Q: The target is a LexA repressor DNA-binding domain-containing protein from Domibacillus: MLKQLSARQQKMLLYINEFVRTKNYPPTIREIGEAVELKSASTVKGHLDRLKESGYVTWEDRKPRTLRVTEKFIL

The starting antibody Fv, with its heavy chain (HC) and light chain (LC) each numbered sequentially, is: VH: QVQLVQSGAEVKKPGESVKVSCKASGYTFTDYTMHWVRQAPGQGLEWMGWIIPNNGETQYNEKFKGRVTITADKSTSTAYMELSSLRSEDTAVYYCARYHIDDNYWGQGTTVTVSS VL: DIQMTQSPSSLSASVGDRVTITCKASQNILSLLAWYQQKPGKAPKLLISSANTLQSGVPSRFSGSGSGTDFTLTISSLQPEDFATYFCQQLIKTTWTFGQGTKVEIK

The predicted pose of the binder on its target:
Amino acid sequence: MLKQLSARQQKMLLYINEFVRTKNYPPTIREIGEAVELKSASTVKGHLDRLKESGYVTWEDRKPRTLRVTEKFIL
Amino acid sequence: QVQLVQSGAEVKKPGESVKVSCKASGYTFTDYTMHWVRQAPGQGLEWMGWIIPNNGETQYNEKFKGRVTITADKSTSTAYMELSSLRSEDTAVYYCARYHIDDNYWGQGTTVTVSS
Amino acid sequence: DIQMTQSPSSLSASVGDRVTITCKASQNILSLLAWYQQKPGKAPKLLISSANTLQSGVPSRFSGSGSGTDFTLTISSLQPEDFATYFCQQLIKTTWTFGQGTKVEIK
Repeated sequence: MLKQLSARQQKMLLYINEFVRTKNYPPTIREIGEAVELKSASTVKGHLDRLKESGYVTWEDRKPRTLRVTEKFIL
Repeated sequence: QVQLVQSGAEVKKPGESVKVSCKASGYTFTDYTMHWVRQAPGQGLEWMGWIIPNNGETQYNEKFKGRVTITADKSTSTAYMELSSLRSEDTAVYYCARYHIDDNYWGQGTTVTVSS
Repeated sequence: DIQMTQSPSSLSASVGDRVTITCKASQNILSLLAWYQQKPGKAPKLLISSANTLQSGVPSRFSGSGSGTDFTLTISSLQPEDFATYFCQQLIKTTWTFGQGTKVEIK
């Protein structure tokens, strides 16, 4: 189950989780991209969409700054 | 640029307490979790706990149950670790470390010696 | 808790040798492993994050590999400044655990 995530996706999840834990709001697409060395915002968004489909992240489409990592990743 | 500067060496007797400080500079103190780790002479690294300075949330290693208290003062960008009911086996170098997935920084260490 | 087991606990090597240190996690930690170097009287220095990402300023003779439970730190050609103790650390949980350490000594 956990082997289905790429190394970059694993780093994304850890980065998002720590950012939300410490700052109480999610990082931007740009901040995520910089943390995992992806320059394209569309590439970052594509990864986030796939992580949401797999149940590792969630957000509310109509509410800004609601991105968070779910308990599926955090054991 | 990032610096974690710890308080000086301490010599204590069994049963006493010690409080080690860790002053952070060069980054936004409230943006990062602060960890405490110790290392007994000739031994490995042992995690003691963490604090999120922004909200004061902590988690501790069960080994120290009730003996360790970690705090943070946002106004001075300083984290503290207090260990009570000291024993000779608590003799160690105590480190603060700022967590970041690619960029951990460690304080210089504080030697605490517990002897009769 | 996730136990981290290193091997060997110590080794003797000569300048120019290829050195390999292994770290085994008691459960799957993905690629979320760090390697540290520690010299006597000094704080640990982060060498490698995320199993294989070399930190800025760390010489390219250091490399890391592995995922899941089995990880390796390699020094391709040992230099005099590389005689130190090396530790692995899992980062999948916020409750840190470290390997016991591997002391690399001059032969």

All structures and effects here come from comparing computed predictions, not from measurement.

Does aspartate in place of HC Asn54 improve binding to the target?

A: No, predicted binding is far worse. In CDR-H2, Asn54 hydrogen-bonds to the backbone of target Thr22, and the mutant has no reliable pose. Aspartate is similar in size but charged and unable to donate a hydrogen bond, so it probably clashes electrostatically with a backbone oxygen.

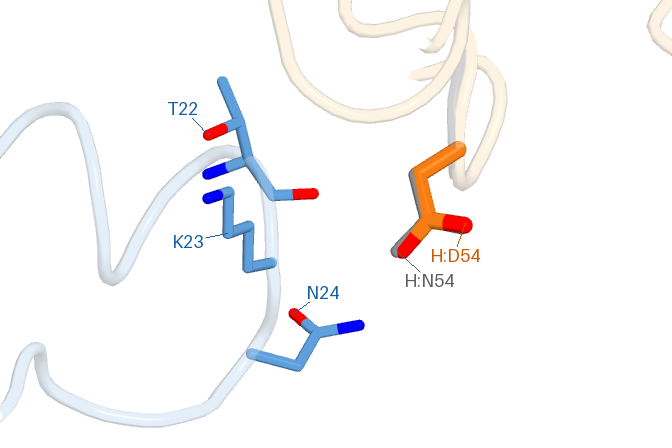
Aspartate (new, orange) in place of HC Asn54 (old, gray), overlaid on the reference pose near target Thr22, Lys23 and Asn24 (blue). In every panel, a dashed line is a polar contact in that particular model; only those that persist from model to model count as bonds in the text.

Q: Does phenylalanine in place of LC Ser31 hurt binding?

A: No, predicted binding is essentially unchanged. This CDR-L1 residue bonds to target Gln10 through its own backbone, which phenylalanine also does. The ring adds packing against target Ala7 and Gln10, without evident benefit.

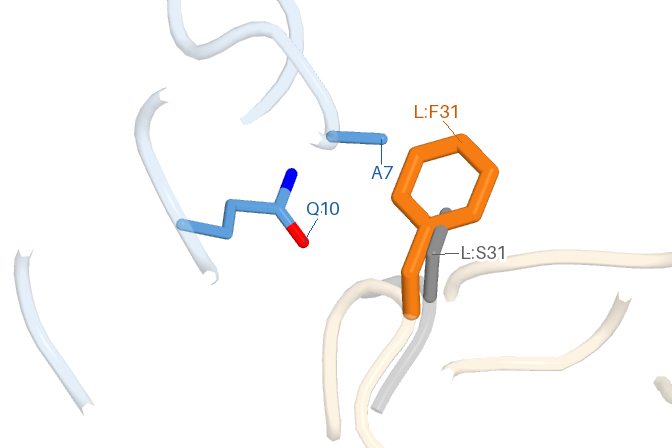
Phenylalanine in place of LC Ser31, with target Ala7 and Gln10.

Q: Does serine in place of HC Asn54 cost us anything?

A: No, binding is predicted to hold. Serine keeps the hydrogen bond to the backbone of target Thr22, suggesting that a small, neutral donor is enough. The starting design remains the reference for comparison.

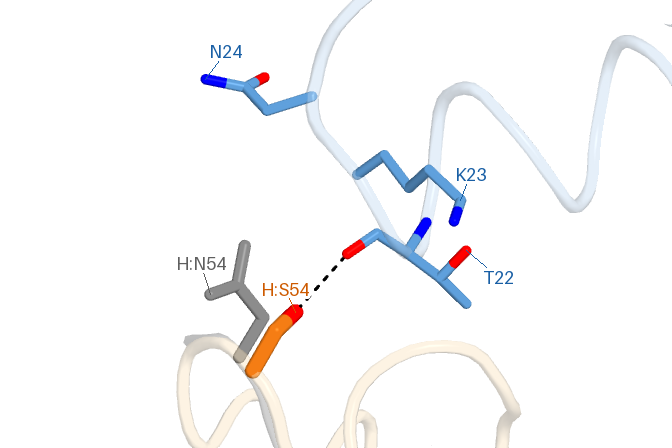
Serine in place of HC Asn54, with target Thr22, Lys23 and Asn24.

Q: How would arginine in place of HC Tyr99 change engagement with the target?

A: It leaves modelled engagement about the same. Tyr99, in CDR-H3, rests against target Glu18. Arginine could in principle pair with that acid, but finds no lasting contact, and HC Ile101 loses its packing with target Leu14. The contacts don't explain why these losses are tolerated.

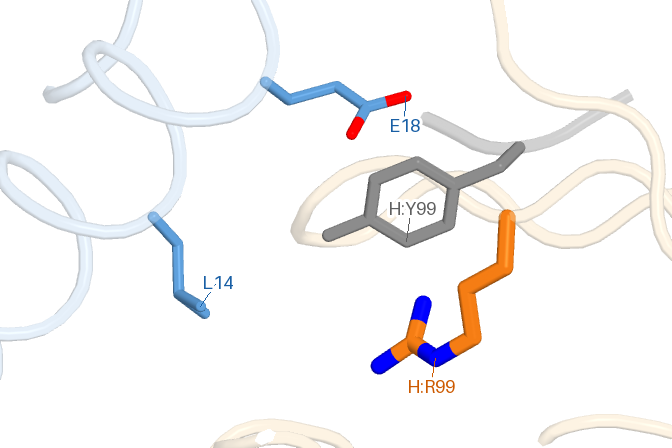
Arginine in place of HC Tyr99, with target Leu14 and Glu18.

Q: Does arginine in place of LC Ser31 improve binding?

A: No, it makes predicted binding much worse. Serine's backbone bonds to target Gln10, whereas the mutant cannot be placed with confidence. Since phenylalanine fits, bulk alone is an unlikely cause. Positive charge near target Lys3 may be the trouble.

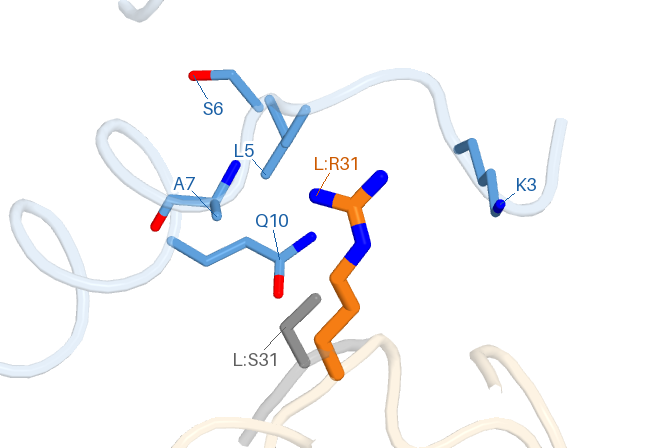
Arginine in place of LC Ser31, with target Lys3, Leu5, Ser6, Ala7 and Gln10.

Q: Does isoleucine in place of HC Trp50 hurt binding?

A: Yes, it is predicted to hurt. Either residue at this CDR-H2 position only grazes target Arg21. Elsewhere, LC Ile92 gains packing with target Phe73, while HC Asp31 loses packing with target Lys23. The direct contacts explain little, though the large ring may support the surrounding loops.

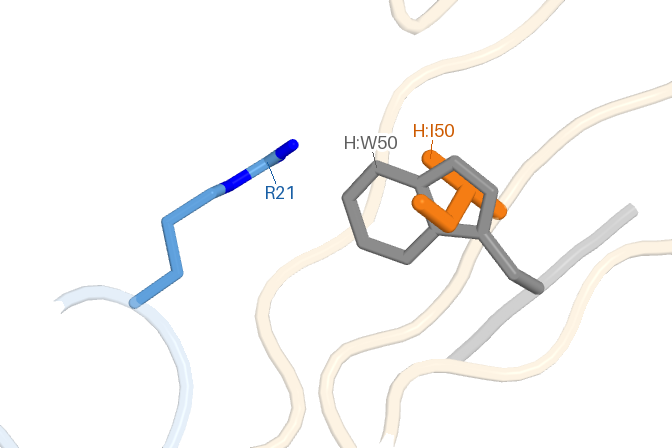
Isoleucine in place of HC Trp50, with target Arg21.

Q: Does tyrosine in place of HC Asn55 cost us anything?

A: Yes, the predicted loss is large. Asn55 just brushes target Arg21, yet the mutant has no dependable pose. So light a contact cannot account for that; perhaps the ring crowds the site or distorts the CDR-H2 turn.

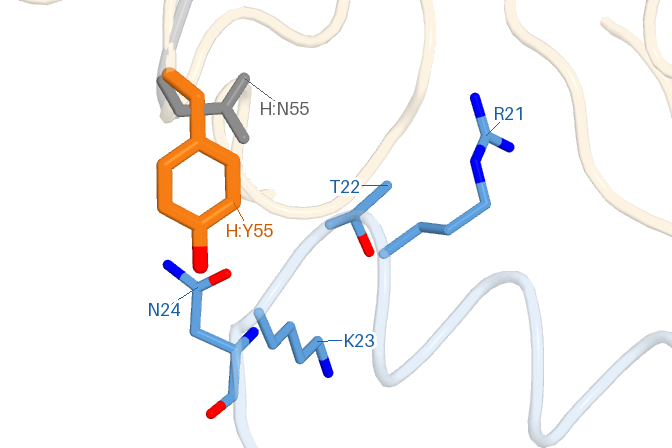
Tyrosine in place of HC Asn55, overlaid on the reference pose near target Arg21, Thr22, Lys23 and Asn24.

Q: How would leucine in place of HC Asn54 change engagement?

A: It weakens predicted engagement, and the pose becomes uncertain. Leucine is close to asparagine in size, but its hydrocarbon side chain cannot bond to the backbone of target Thr22, which probably explains the loss.

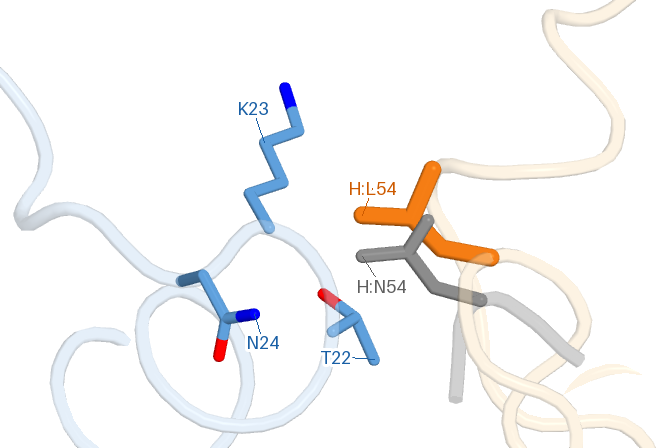
Leucine in place of HC Asn54, with target Thr22, Lys23 and Asn24.

Q: Does serine in place of LC Leu30 improve binding?

A: No, predicted binding falls sharply. Leu30, in CDR-L1, nestles against target Leu2, Gln10 and Phe73, and with serine no convincing pose emerges. A small polar side chain presumably leaves this largely hydrophobic patch uncovered.

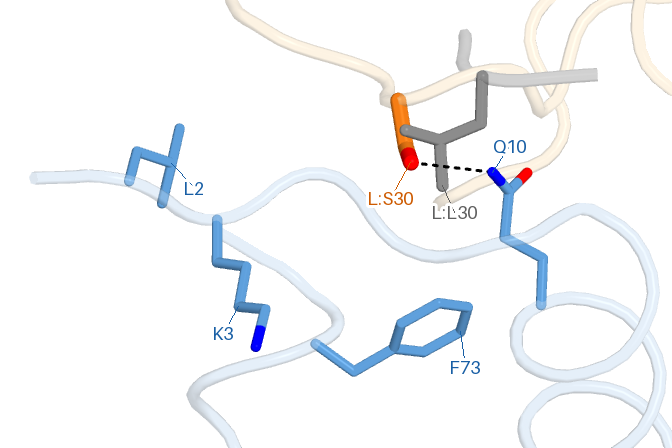
Serine in place of LC Leu30, with target Leu2, Lys3, Gln10 and Phe73.

Q: Does serine in place of HC Asp31 hurt binding?

A: No, computed binding hardly moves. Asp31, in CDR-H1, lies against target Lys23 and forms a salt bridge with it. Serine hydrogen-bonds to that lysine instead and keeps the backbone bond to target Thr22, though LC Leu30 loses contact with target Leu2. The negative charge seems dispensable.

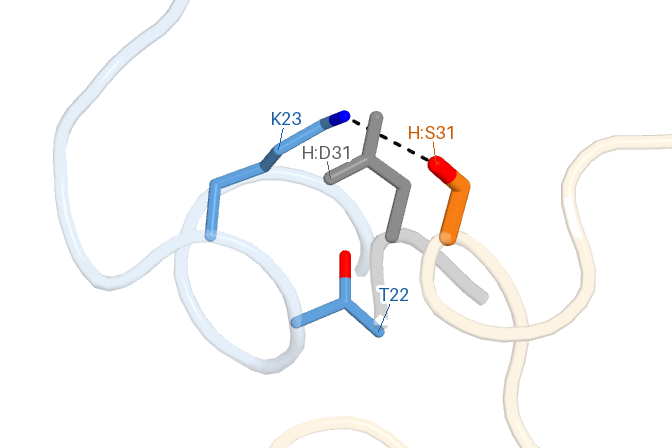
Serine in place of HC Asp31, with target Thr22 and Lys23.

Q: Does histidine in place of HC Thr30 cost us anything?

A: No, predicted binding holds. Both residues only skim target Thr22, so this CDR-H1 position appears too peripheral for the substitution to matter.

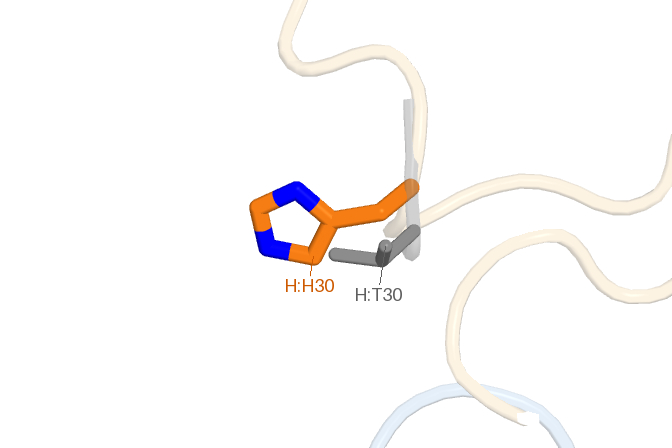
Histidine in place of HC Thr30, with no target residue close enough to be drawn.

Q: How would histidine in place of LC Leu32 change engagement?

A: It greatly weakens predicted engagement. Leu32 sits against target Leu14 and Phe73, and the mutant has no trustworthy pose. A flat, polar ring is probably a poor match for those greasy side chains.

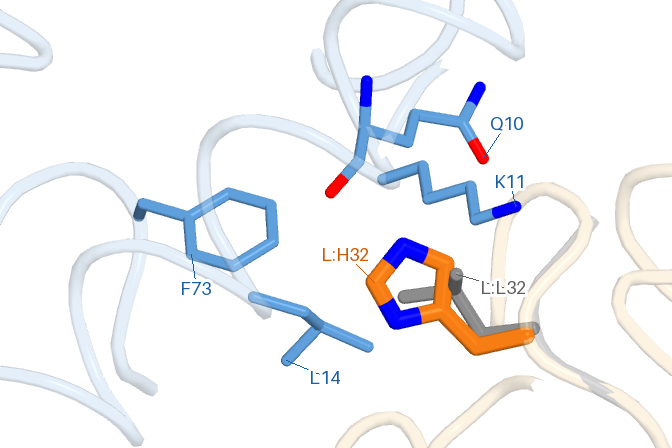
Histidine in place of LC Leu32, overlaid on the reference pose near target Gln10, Lys11, Leu14 and Phe73.

Q: Does tryptophan in place of LC Leu30 improve binding?

A: Yes, predicted binding improves. Tryptophan keeps leucine's contacts with target Gln10 and Phe73, gives up target Leu2, and reaches target Leu5 and Tyr56. The broad ring likely covers more hydrophobic surface, consistent with the loss seen for serine. This mutant becomes the reference.

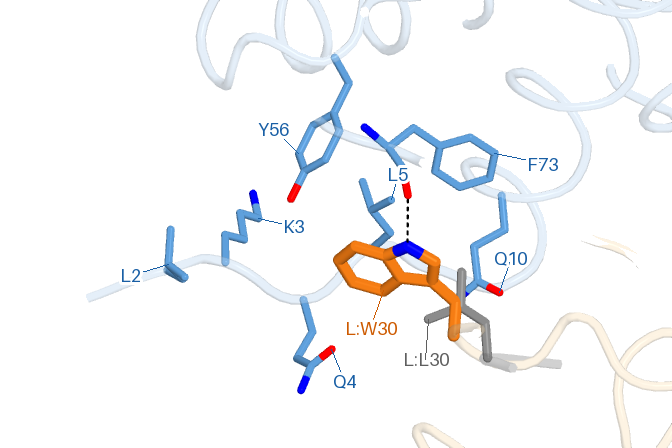
Tryptophan in place of LC Leu30, with target residues including Leu5, Gln10, Tyr56 and Phe73.

Q: Does tyrosine in place of HC Thr33 hurt binding?

A: Yes, it is predicted to hurt badly. In the reference, this CDR-H1 threonine hydrogen-bonds to target Glu18 and Arg21. The mutant finds no credible pose, probably because tyrosine is too long to put its hydroxyl in the same place.

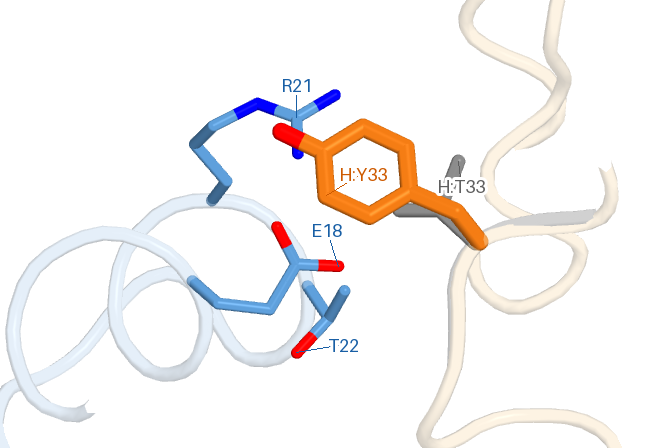
Tyrosine in place of HC Thr33, overlaid on the reference pose near target Glu18, Arg21 and Thr22.

Q: Does tyrosine in place of LC Thr94 cost us anything?

A: No, it gains predicted binding. Thr94, in CDR-L3, leans on target Arg21. Tyrosine keeps that contact and also packs against target Glu18 and hydrogen-bonds to it. Here the extra reach seems useful, letting ring and hydroxyl both meet the helix. The substitution joins LC Trp30 in the reference.

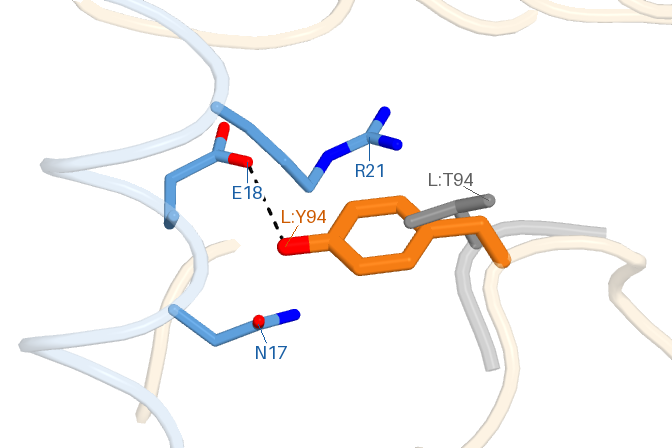
Tyrosine in place of LC Thr94, with target Asn17, Glu18 and Arg21.

Q: How would isoleucine in place of HC Asn54 change engagement?

A: It weakens modelled engagement. The hydrogen bond to the backbone of target Thr22 gives way to a glancing contact. With aspartate and leucine also losing ground while serine holds, this position appears to need an uncharged hydrogen-bond donor.

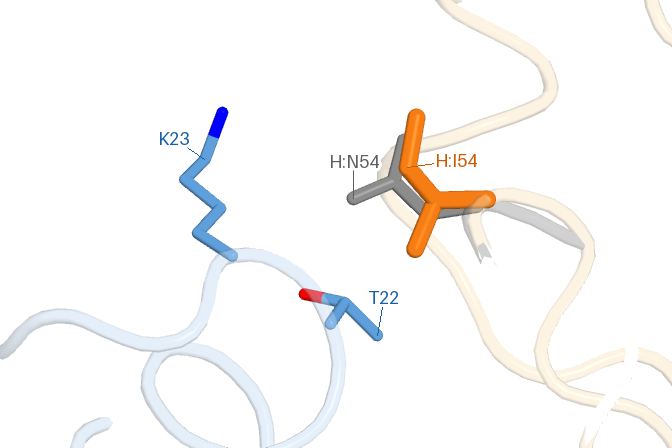
Isoleucine in place of HC Asn54, with target Thr22 and Lys23.

Q: Does tryptophan in place of HC Tyr32 improve binding?

A: Yes, in the predictions it does. Tyr32, in CDR-H1, hardly reaches target Glu18 and Thr22, whereas tryptophan settles against target Tyr15 and Glu18. The larger ring probably closes a gap along the helix. It is carried forward with LC Trp30 and LC Tyr94.

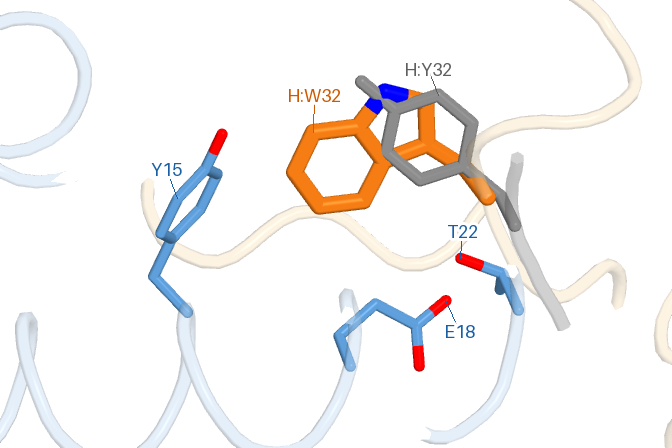
Tryptophan in place of HC Tyr32, with target Tyr15, Glu18 and Thr22.

Q: Does aspartate in place of HC Thr33 hurt binding?

A: Yes, predicted binding is far worse. Aspartate keeps threonine's backbone bond to target Glu18 and forms a salt bridge with target Arg21, but its side chain brings negative charge beside Glu18, where threonine offers a hydrogen bond. New contacts appear elsewhere: HC Ile101 with target Lys11, LC Trp30 with the backbone of target Phe73, and LC Tyr94 with target Asn17. The repulsion apparently outweighs them all.

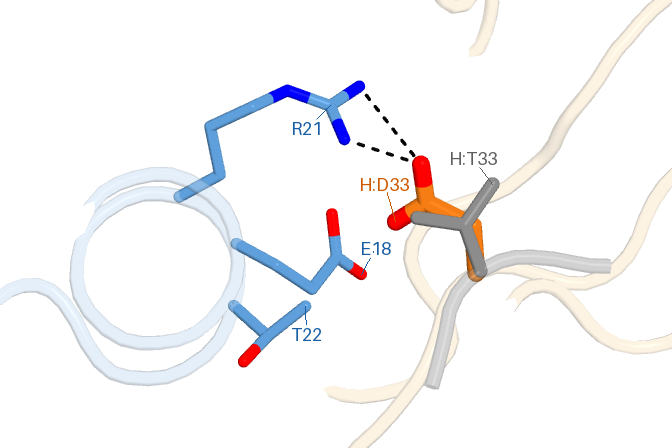
Aspartate in place of HC Thr33, with target Glu18, Arg21 and Thr22.

Q: Which design is best overall?

A: The one combining LC Trp30, LC Tyr94 and HC Trp32. It has a confidently modelled interface and is predicted to bind far better than the starting design: VH: QVQLVQSGAEVKKPGESVKVSCKASGYTFTDWTMHWVRQAPGQGLEWMGWIIPNNGETQYNEKFKGRVTITADKSTSTAYMELSSLRSEDTAVYYCARYHIDDNYWGQGTTVTVSS VL: DIQMTQSPSSLSASVGDRVTITCKASQNIWSLLAWYQQKPGKAPKLLISSANTLQSGVPSRFSGSGSGTDFTLTISSLQPEDFATYFCQQLIKYTWTFGQGTKVEIK

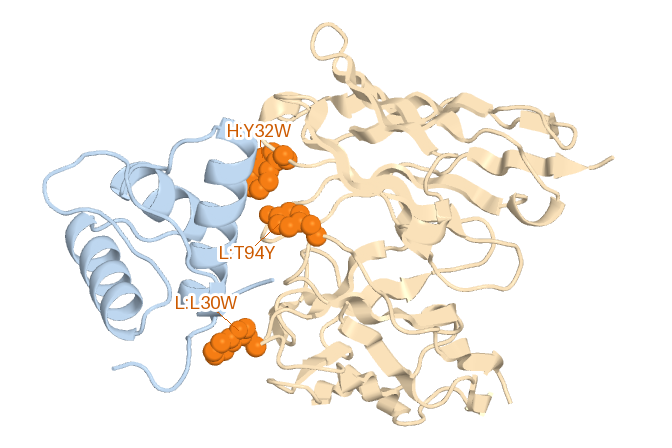
The final complex, with the target pale blue, the binder pale orange and the changed side chains as orange spheres.

Q: What does this target want from a binder?

A: The predictions favor hydrophobic cover for the patch formed by target Leu5, Leu14, Tyr56 and Phe73, with tryptophan at LC 30 and leucine at LC 32. Along the helix bearing target Tyr15, Glu18 and Arg21, they favor large aromatics where there is room: tryptophan at HC 32 and tyrosine at LC 94, with tryptophan retained at HC 50.

They also favor compact, neutral hydrogen bonders: threonine at HC 33 for target Glu18 and Arg21, and asparagine or serine at HC 54 for the backbone of target Thr22. HC Ile101 against target Leu14 and Tyr15, HC Asp102 paired with target Lys11, and LC Ile92 against target Phe73 and Ile74 add to the modelled interface, though none is tested by substitution. HC 30, 31 and 99 tolerate the replacements tried.

The predictions disfavor polar residues at LC 30 or 32, arginine at LC 31, tyrosine at HC 33 or 55, aliphatic side chains at HC 54, and negative charge at HC 33 or 54, even where it brings a salt bridge.